# Substitutions at a nanobody's interface with a hemerythrin-like protein

The target is a hemerythrin-like domain-containing protein from Candidatus Moranbacteria.

Target sequence: MNREIIIELKDEHRRIITLLNEVDMNGSQEKVKELILALQGIVVQHLHKEDTLIYPELLHSKNESIIMLGNGFLHSMTEYSVIFVDVTRRILESTNQFDSLLKEDYKKIKDKIKDRIFIEEKALFPVYEGLGEKQL

Starting nanobody, numbered sequentially: EVQLVESGGGVVQPGGSLRLSCVASRIPLSGSLMAWYRQTPGNQRDWLATIFGGDNIFYADSVKGRFTVSRDNAKNTVYLQMNSLRPEDTALYYCRDFFRDYWGQGTLVTVSS

Predicted structure:
């Protein structure tokens, strides 16, 4: 049960990384906007799944350290969300070629999202999976 | 403003050991997800380990069994104990507060005969 959710989340992580890498800010604006719309859709669904399935289990743990870890990951996500919304909105609203600032901001949020995904898989998901093992 | 300062790097022979320290200021480490990374010239920083609390410690496969992360809350310090060192462990070693995305300036480890 817990493994199935982690498998789904990891699959979504791979799709998010693929979409992030396919965006070529020096390429076709129409293609970039198409990819950004797809990225927005999967990210929203992914975050909702984490908020409803992962974090409640961590935050209701009897282990205070696990509660604090869950809160740390949850609270730190706000910065990623704000930047992601800002950058993707600016891309979708552009009527001219993307300027260098927007291209750099996209590179920064892409790298931040990939880094977050990596740490979730190395430091968050194993803690969540450990909760399921204790419930045997 | 958070400051992270690594120390304990140096020159050591293959098979030797070193203990790196990361001292944090202006935040308690007990609420931080601390990580160790290393970087060789021309390459990206490689993740080595994370520590949160006493029980949530994870390692990269490349260092598992040789490196140990620990912390001392009274000294607000995270440690990286490196044993059985190899020439490929030569790198600039960084600590990081993941939730706040702060990095230290690094400490150099050289493993050579």
């Amino acid at each position: 049960m817990n493994r199935e959710i982690i498998i789904e989340l990891k699959d979504e992580h791979r799709r998010i990384i693929t979409l992030l890498n396919e965006v070529d800010m020096n390429g076709s604006q129409e293609k970039v906007k198409e990819l950004i719309l797809a990225l927005q859709g999967i990210v929203v669904q992914h975050l909702h799944k984490e908020d409803t399935l992962i974090y409640p289990e961590l935050l209701h743990s009897k282990n205070e350290s696990i509660i604090m870890l869950g809160n740390g990951f949850l609270h730190s996500m706000t910065e990623y969300s704000v930047i992601f919304v800002d950058v993707t909105r600016r891309i979708l609203e552009s009527t001219n070629q993307f300027d260098s600032l927007l291209k750099e901001d996209y590179k920064k949020i892409k790298d931040k999202i990939k880094d977050r995904i990596f740490i979730e898989e190395k430091a968050l998901f194993p803690v969540y999976e450990g909760l399921g093992e204790k419930q045997l | 403003e958070v400051q992270l300062v690594e120390s304990g790097g140096g020159v050591v022979q293959p098979g030797g050991s070193l203990r790196l320290s990361c001292v944090a200021s202006r935040i308690p480490l007990s609420g931080s997800l601390m990580a160790w990374y290393r970087q060789t010239p021309g390459n990206q920083r490689d993740w080595l380990a994370t520590i949160f609390g006493g029980d949530n410690i994870f390692y990269a496969d490349s260092v598992k069994g040789r490196f140990t992360v620990s912390r001392d809350n009274a000294k607000n310090t995270v440690y990286l104990q490196m044993n059985s060192l190899r020439p490929e462990d030569t790198a600039l070693y960084y600590c990081r507060d993941f939730f706040r995305d702060y990095w230290g300036q690094g400490t150099l480890v050289t493993v050579s005969s």

All structures and binding outcomes described here were computed rather than measured.

## CDR2 and the target's helices

The first step was N56→L in the binder's CDR2, where asparagine had rested against target V127. Predicted affinity was higher, and this design became the reference, the best so far and the basis for further substitutions. L56 packed against target S65, I66 and L69, and binder D55 gained a hydrogen bond to S65, although binder L33 lost touch with target A123. Leucine probably suited the nonpolar surface of I66 and L69 better than an amide did.

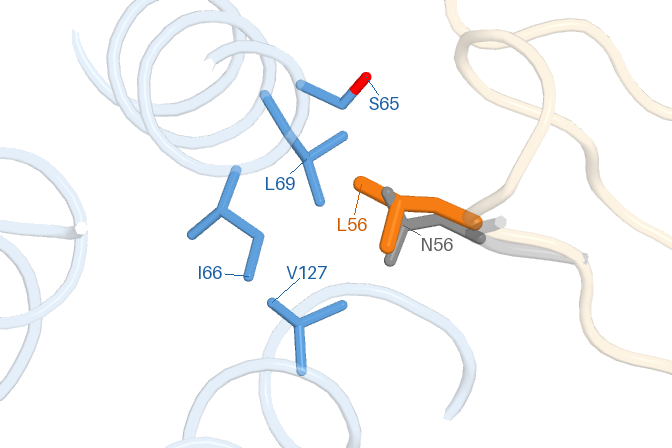
N56→L beside target S65, I66, L69 and V127, with the old side chain gray, the new one orange and target residues blue. Dashes in these pictures mark polar contacts in a single prediction; the discussion ignores those that don't recur across predictions.

Next came F58→N, removing a CDR2 ring that had lain against target A123, P126 and V127. Predicted binding was improved, and the substitution was kept. N58 packed against target K122 and hydrogen-bonded to its backbone, while binder L33 and T50 both contacted A123. A smaller, polar side chain may have let this edge settle more comfortably.

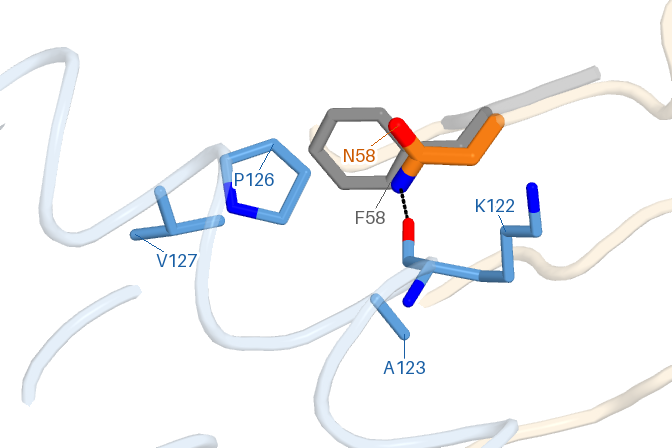
F58→N with target K122, A123, P126 and V127.

## CDR3 and the surface around target G72 and F73

In CDR3, F99→I replaced a phenylalanine that covered target G72 and F73. The variant was a far poorer predicted binder, and no reliable bound arrangement emerged. Glycine has no side chain, so it leaves an open patch on a helix where a flat ring can lie. Isoleucine, though hydrophobic, probably had the wrong shape for it.

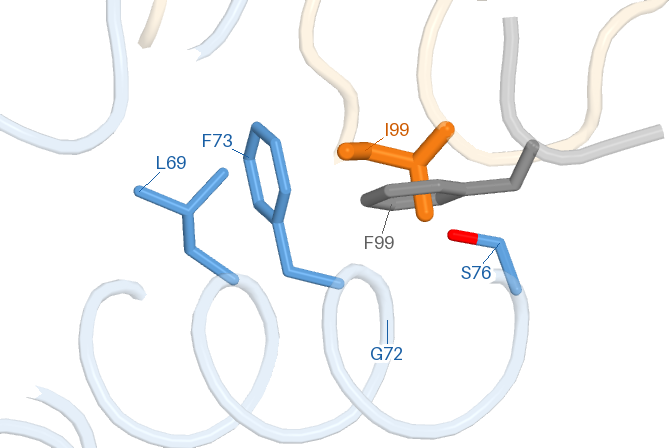
F99→I with target L69, G72, F73 and S76.

The following step paired T50→K, at a CDR2 residue touching target A123, with F99→L at the ring over G72 and F73. The predicted effect was strongly negative, and the binder could not be placed with confidence. Either a long, charged lysine beside a small nonpolar residue or the missing ring could have been responsible.

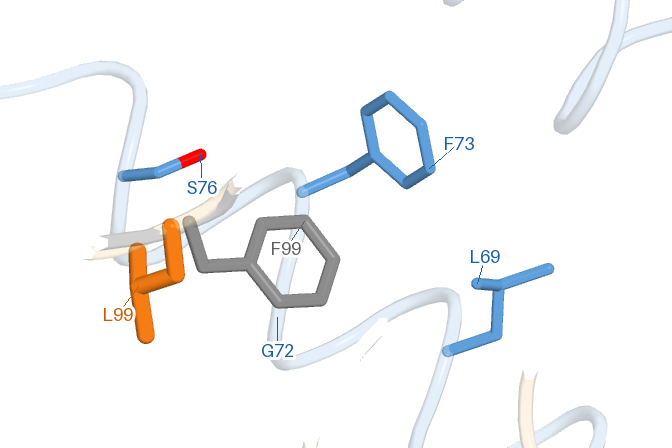
F99→L, overlaid on the reference pose, with target L69, G72, F73 and S76.

## Contacts from CDR2 and CDR3

D55→E lengthened the CDR2 aspartate that hydrogen-bonded to target S65. Predicted binding was essentially unchanged, so the reference kept D55. Glutamate only grazed target N63 and S65, suggesting that the hydrogen bond contributed little. Water competes for exposed polar groups, which often limits the value of such bonds.

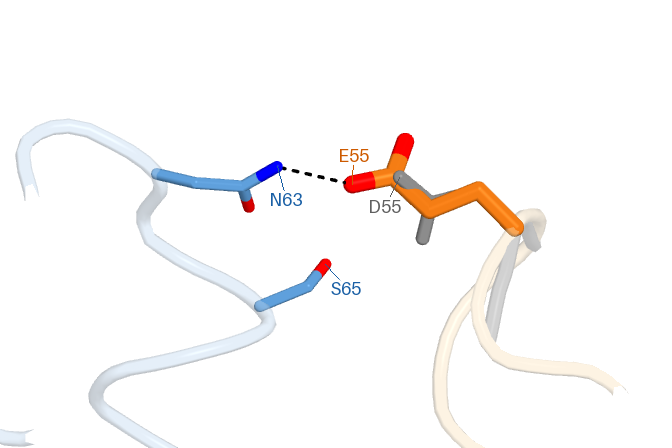
D55→E with target N63 and S65.

T50→Y was then combined with R96→N. The threonine had touched target A123, and the CDR3 arginine had formed a salt bridge with target D115. Predicted affinity was much lower. Y50 still met A123, but N96 found no lasting partner, and binder L33 and L56 lost their respective contacts with A123 and I66. A new salt bridge between binder D101 and target K112 did not compensate. Losing the original charge pair was a plausible cause, though the bulky tyrosine may also have disturbed the fit.

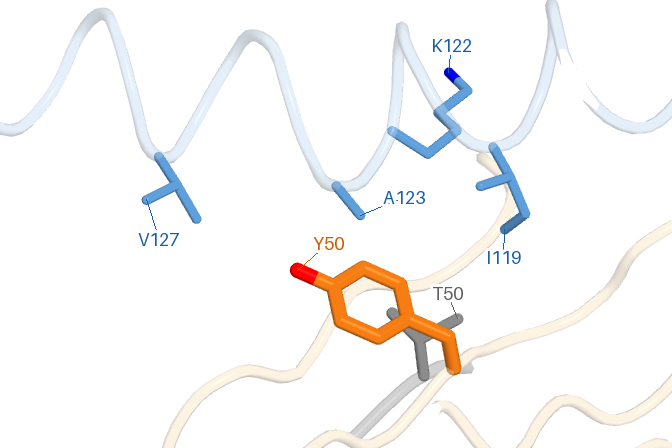
T50→Y with target I119, K122, A123 and V127.

Another step joined F52→Y, at a CDR2 ring lying on target S65, M68 and L69, with F99→G over G72 and F73. This pair was predicted to weaken binding severely and yielded no dependable model of the complex. Glycine removed the whole side chain at 99 and may have loosened the loop. The added hydroxyl at 52 could not be judged separately.

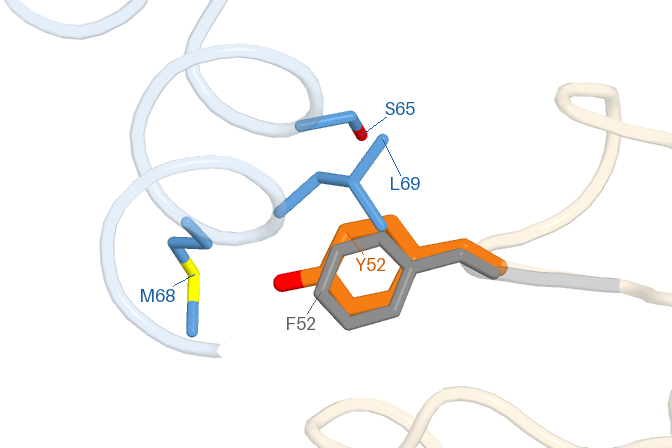
F52→Y, overlaid on the reference pose, with target S65, M68 and L69.

L56→N restored the starting residue in place of the leucine on target S65, I66 and L69, while F99→W enlarged the ring over G72 and F73. The result was a poorer predicted binder. W99 spread across target L69, G72, F73 and S76, and N56 hydrogen-bonded to the backbone of A123. Binder Y37 gained a hydrogen bond to target D115 and binder D101 paired with K112, while binder T50 left A123. These added contacts did not add up to a better design. Given the first step, giving up L56 might explain the decline, leaving tryptophan's own effect uncertain.

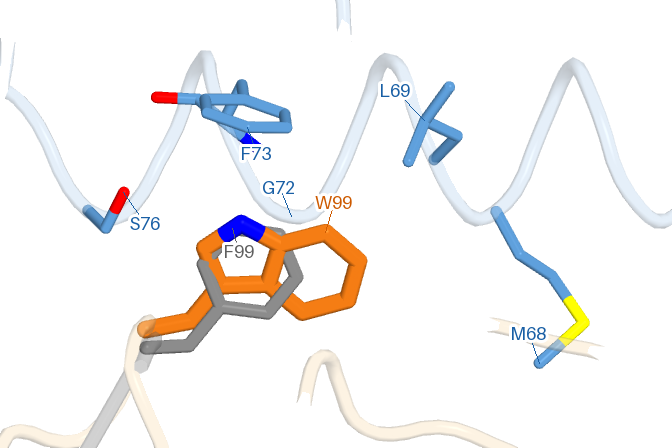
F99→W with target M68, L69, G72, F73 and S76.

Two CDR3 substitutions followed, R96→S at the salt bridge to target D115 and F99→L at the contact with G72 and F73. Predicted binding was greatly reduced. L99 reached G72, F73 and S76, but S96 held no steady contact. Binder W47 picked up target I119, F98 met D115 and D101 paired with K112, whereas binder T50 and L56 lost A123 and I66, respectively. Once again the K112 pairing failed to rescue a design lacking R96, although the lost ring may have shared the blame.

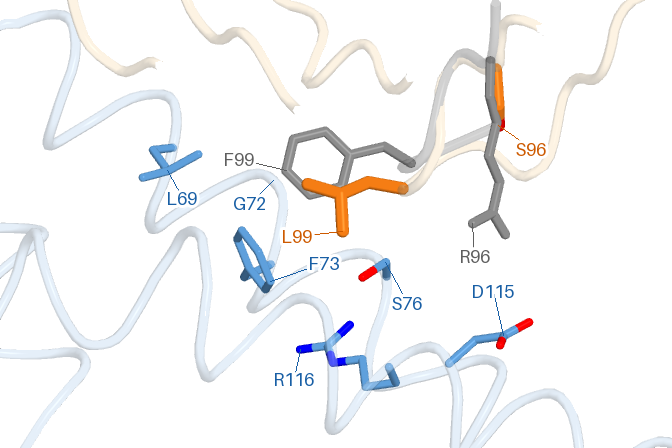
R96→S and F99→L with target L69, G72, F73, S76, D115 and R116.

## The aromatic positions

F52→L and F98→W came together. F52 had packed against target S65, M68 and L69, and F98, in CDR3, against target R116 and I119. The predicted effect was positive, and the reference took on both substitutions. L52 kept the same three partners. W98 retained R116 and I119, reached F73 and hydrogen-bonded to D115, while binder F99 extended to L69. Tryptophan offers a broad ring with an NH donor, a plausible match for a nonpolar patch bordered by an aspartate. Neither substitution was tested alone, so the credit belonged to the pair.

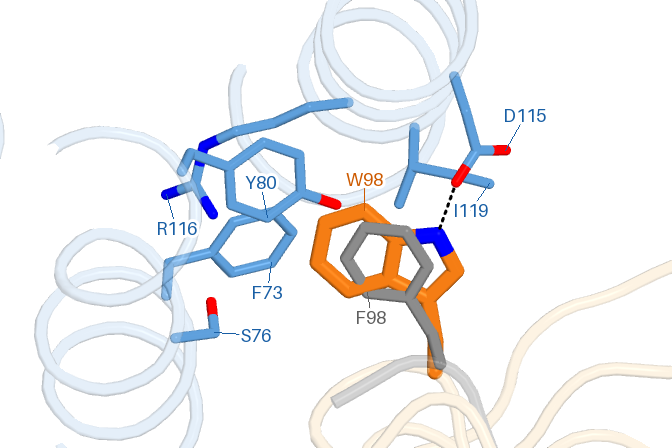
F98→W with target F73, S76, Y80, D115, R116 and I119.

F99→Y added a hydroxyl to the ring that now touched target L69, G72 and F73. Predicted affinity was lower. Y99 stayed on G72 and F73 but lost L69, and binder L52 slipped from target S65. The hydroxyl had no evident partner and may have nudged the ring out of place. Even so, the cost was smaller than with isoleucine, consistent with a preference for a flat ring.

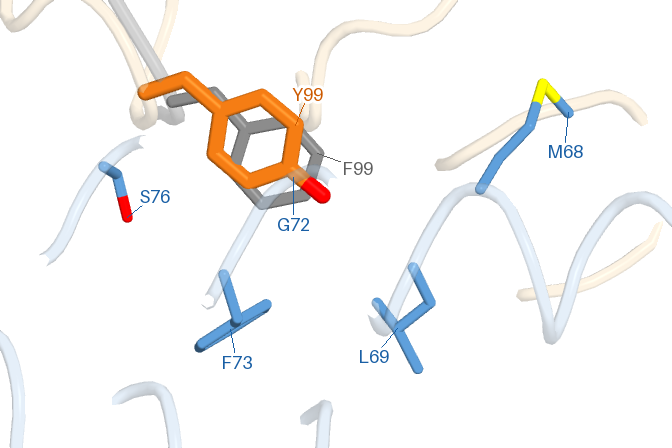
F99→Y with target M68, L69, G72, F73 and S76.

## The rim and the CDR3 contacts

In CDR2, G54→D put an acidic side chain on a residue that had only brushed target S65. The predicted effect was about neutral, and the substitution was not adopted. D54 made no persistent contact with the target and probably faced solvent.

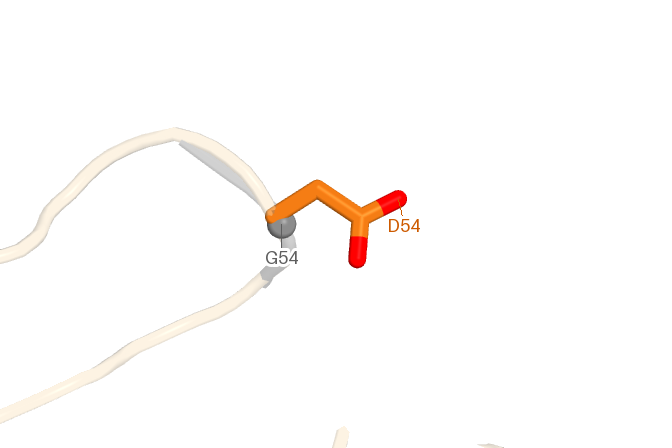
G54→D, with no target residue near enough to be drawn.

W98→F was paired with F99→N. The tryptophan had packed on target F73, R116 and I119 and bonded to D115, while its neighbor covered L69, G72 and F73. This design was a much poorer predicted binder, with no trustworthy placement on the target. Earlier references had bound in the models with F98, so the small, polar asparagine on a nonpolar patch was the likelier culprit, though the two effects were not separated.

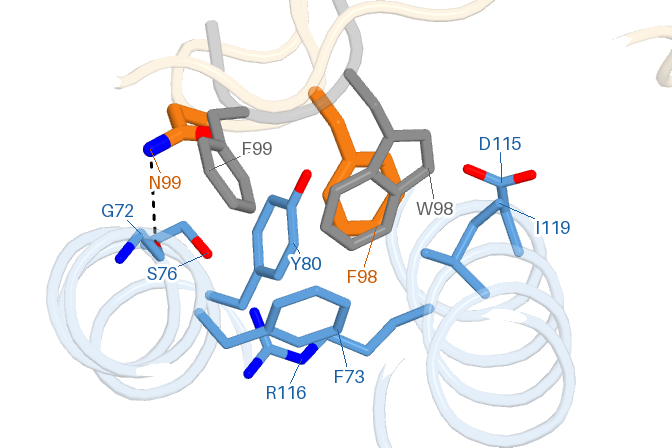
W98→F and F99→N with target G72, F73, S76, Y80, D115, R116 and I119.

S30→P altered a CDR1 residue in marginal contact with target M68. Predicted binding stayed about level, and the reference stood. Proline likewise only skimmed M68, while binder W98 added packing on target D115 and binder F99 lost L69. Restricting the backbone here seemed to matter little.

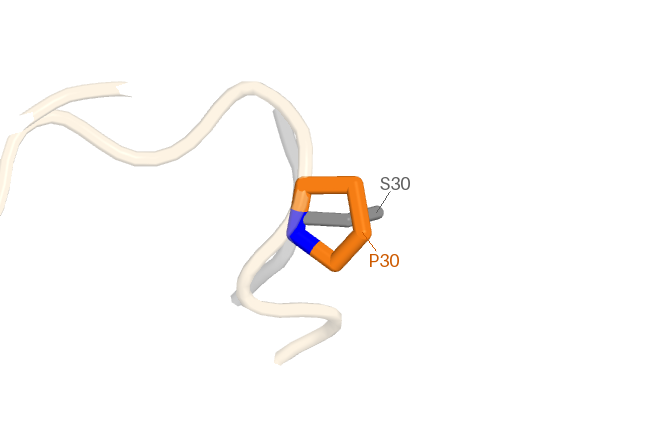
S30→P, with no target residue within drawing range.

Next door, G31→N replaced a glycine that also scarcely reached target M68. Predicted affinity was much the same, so glycine was retained. The asparagine made equally faint contact, and binder L52 lost target S65. This part of CDR1 appeared too peripheral for the added amide to help.

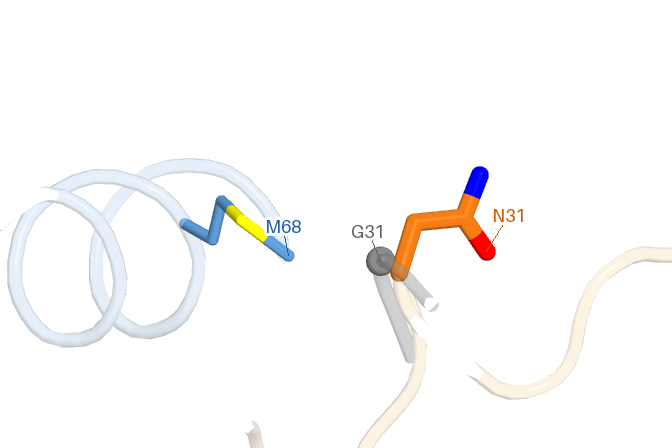
G31→N with target M68.

R96→Y and F99→S together replaced the arginine paired with target D115 and the ring on L69, G72 and F73. They were predicted to weaken binding drastically, and no confident complex was obtained. Tyrosine cannot supply a positive charge, and serine offers little nonpolar surface, so both substitutions may have contributed.

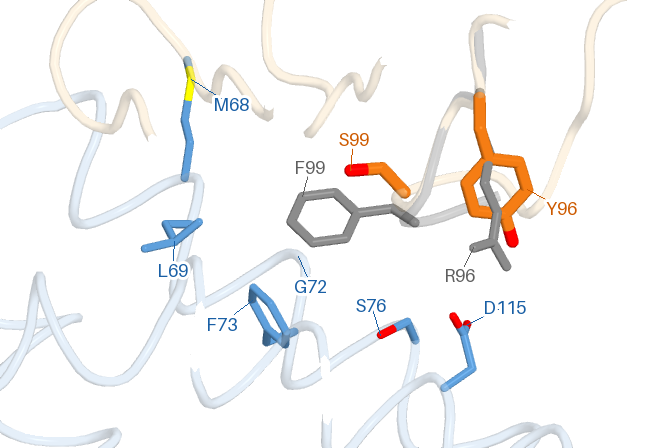
R96→Y and F99→S, overlaid on the reference pose, with target M68, L69, G72, F73, S76 and D115.

## The whole interface

The best design carried F52→L, N56→L, F58→N and F98→W, and its predicted affinity was far higher than that of the starting nanobody, with a confidently modelled interface.

Final sequence: EVQLVESGGGVVQPGGSLRLSCVASRIPLSGSLMAWYRQTPGNQRDWLATILGGDLINYADSVKGRFTVSRDNAKNTVYLQMNSLRPEDTALYYCRDWFRDYWGQGTLVTVSS

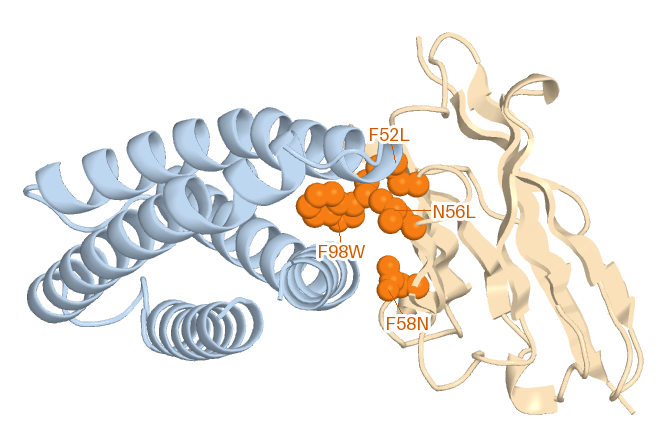
The final complex, with the target pale blue, the binder pale orange and side chains that differ from the start as orange spheres.

The predictions favored a mostly nonpolar interface with a few well-placed polar groups. In CDR3, they favored phenylalanine at 99 over target L69, G72 and F73, arginine at 96 opposite D115, and tryptophan at 98 against F73, R116 and I119, bonding to D115. In CDR2, they favored leucines at 52 and 56 along the target's S65 to L69 stretch, with L52 and W98 supported only as a pair. Asparagine was preferred to phenylalanine at 58, although its K122 contact was not among those in the final model. Binder L33 on target F73 and framework W47 on F118 and K122 added packing but were never varied.

The substitutions tried at binder positions 30, 31, 54 and 55 made little predicted difference. The predictions argued most clearly against replacing F99, even with tyrosine. They also cautioned against removing the charge at 96 or enlarging T50, though those substitutions were only tested alongside others.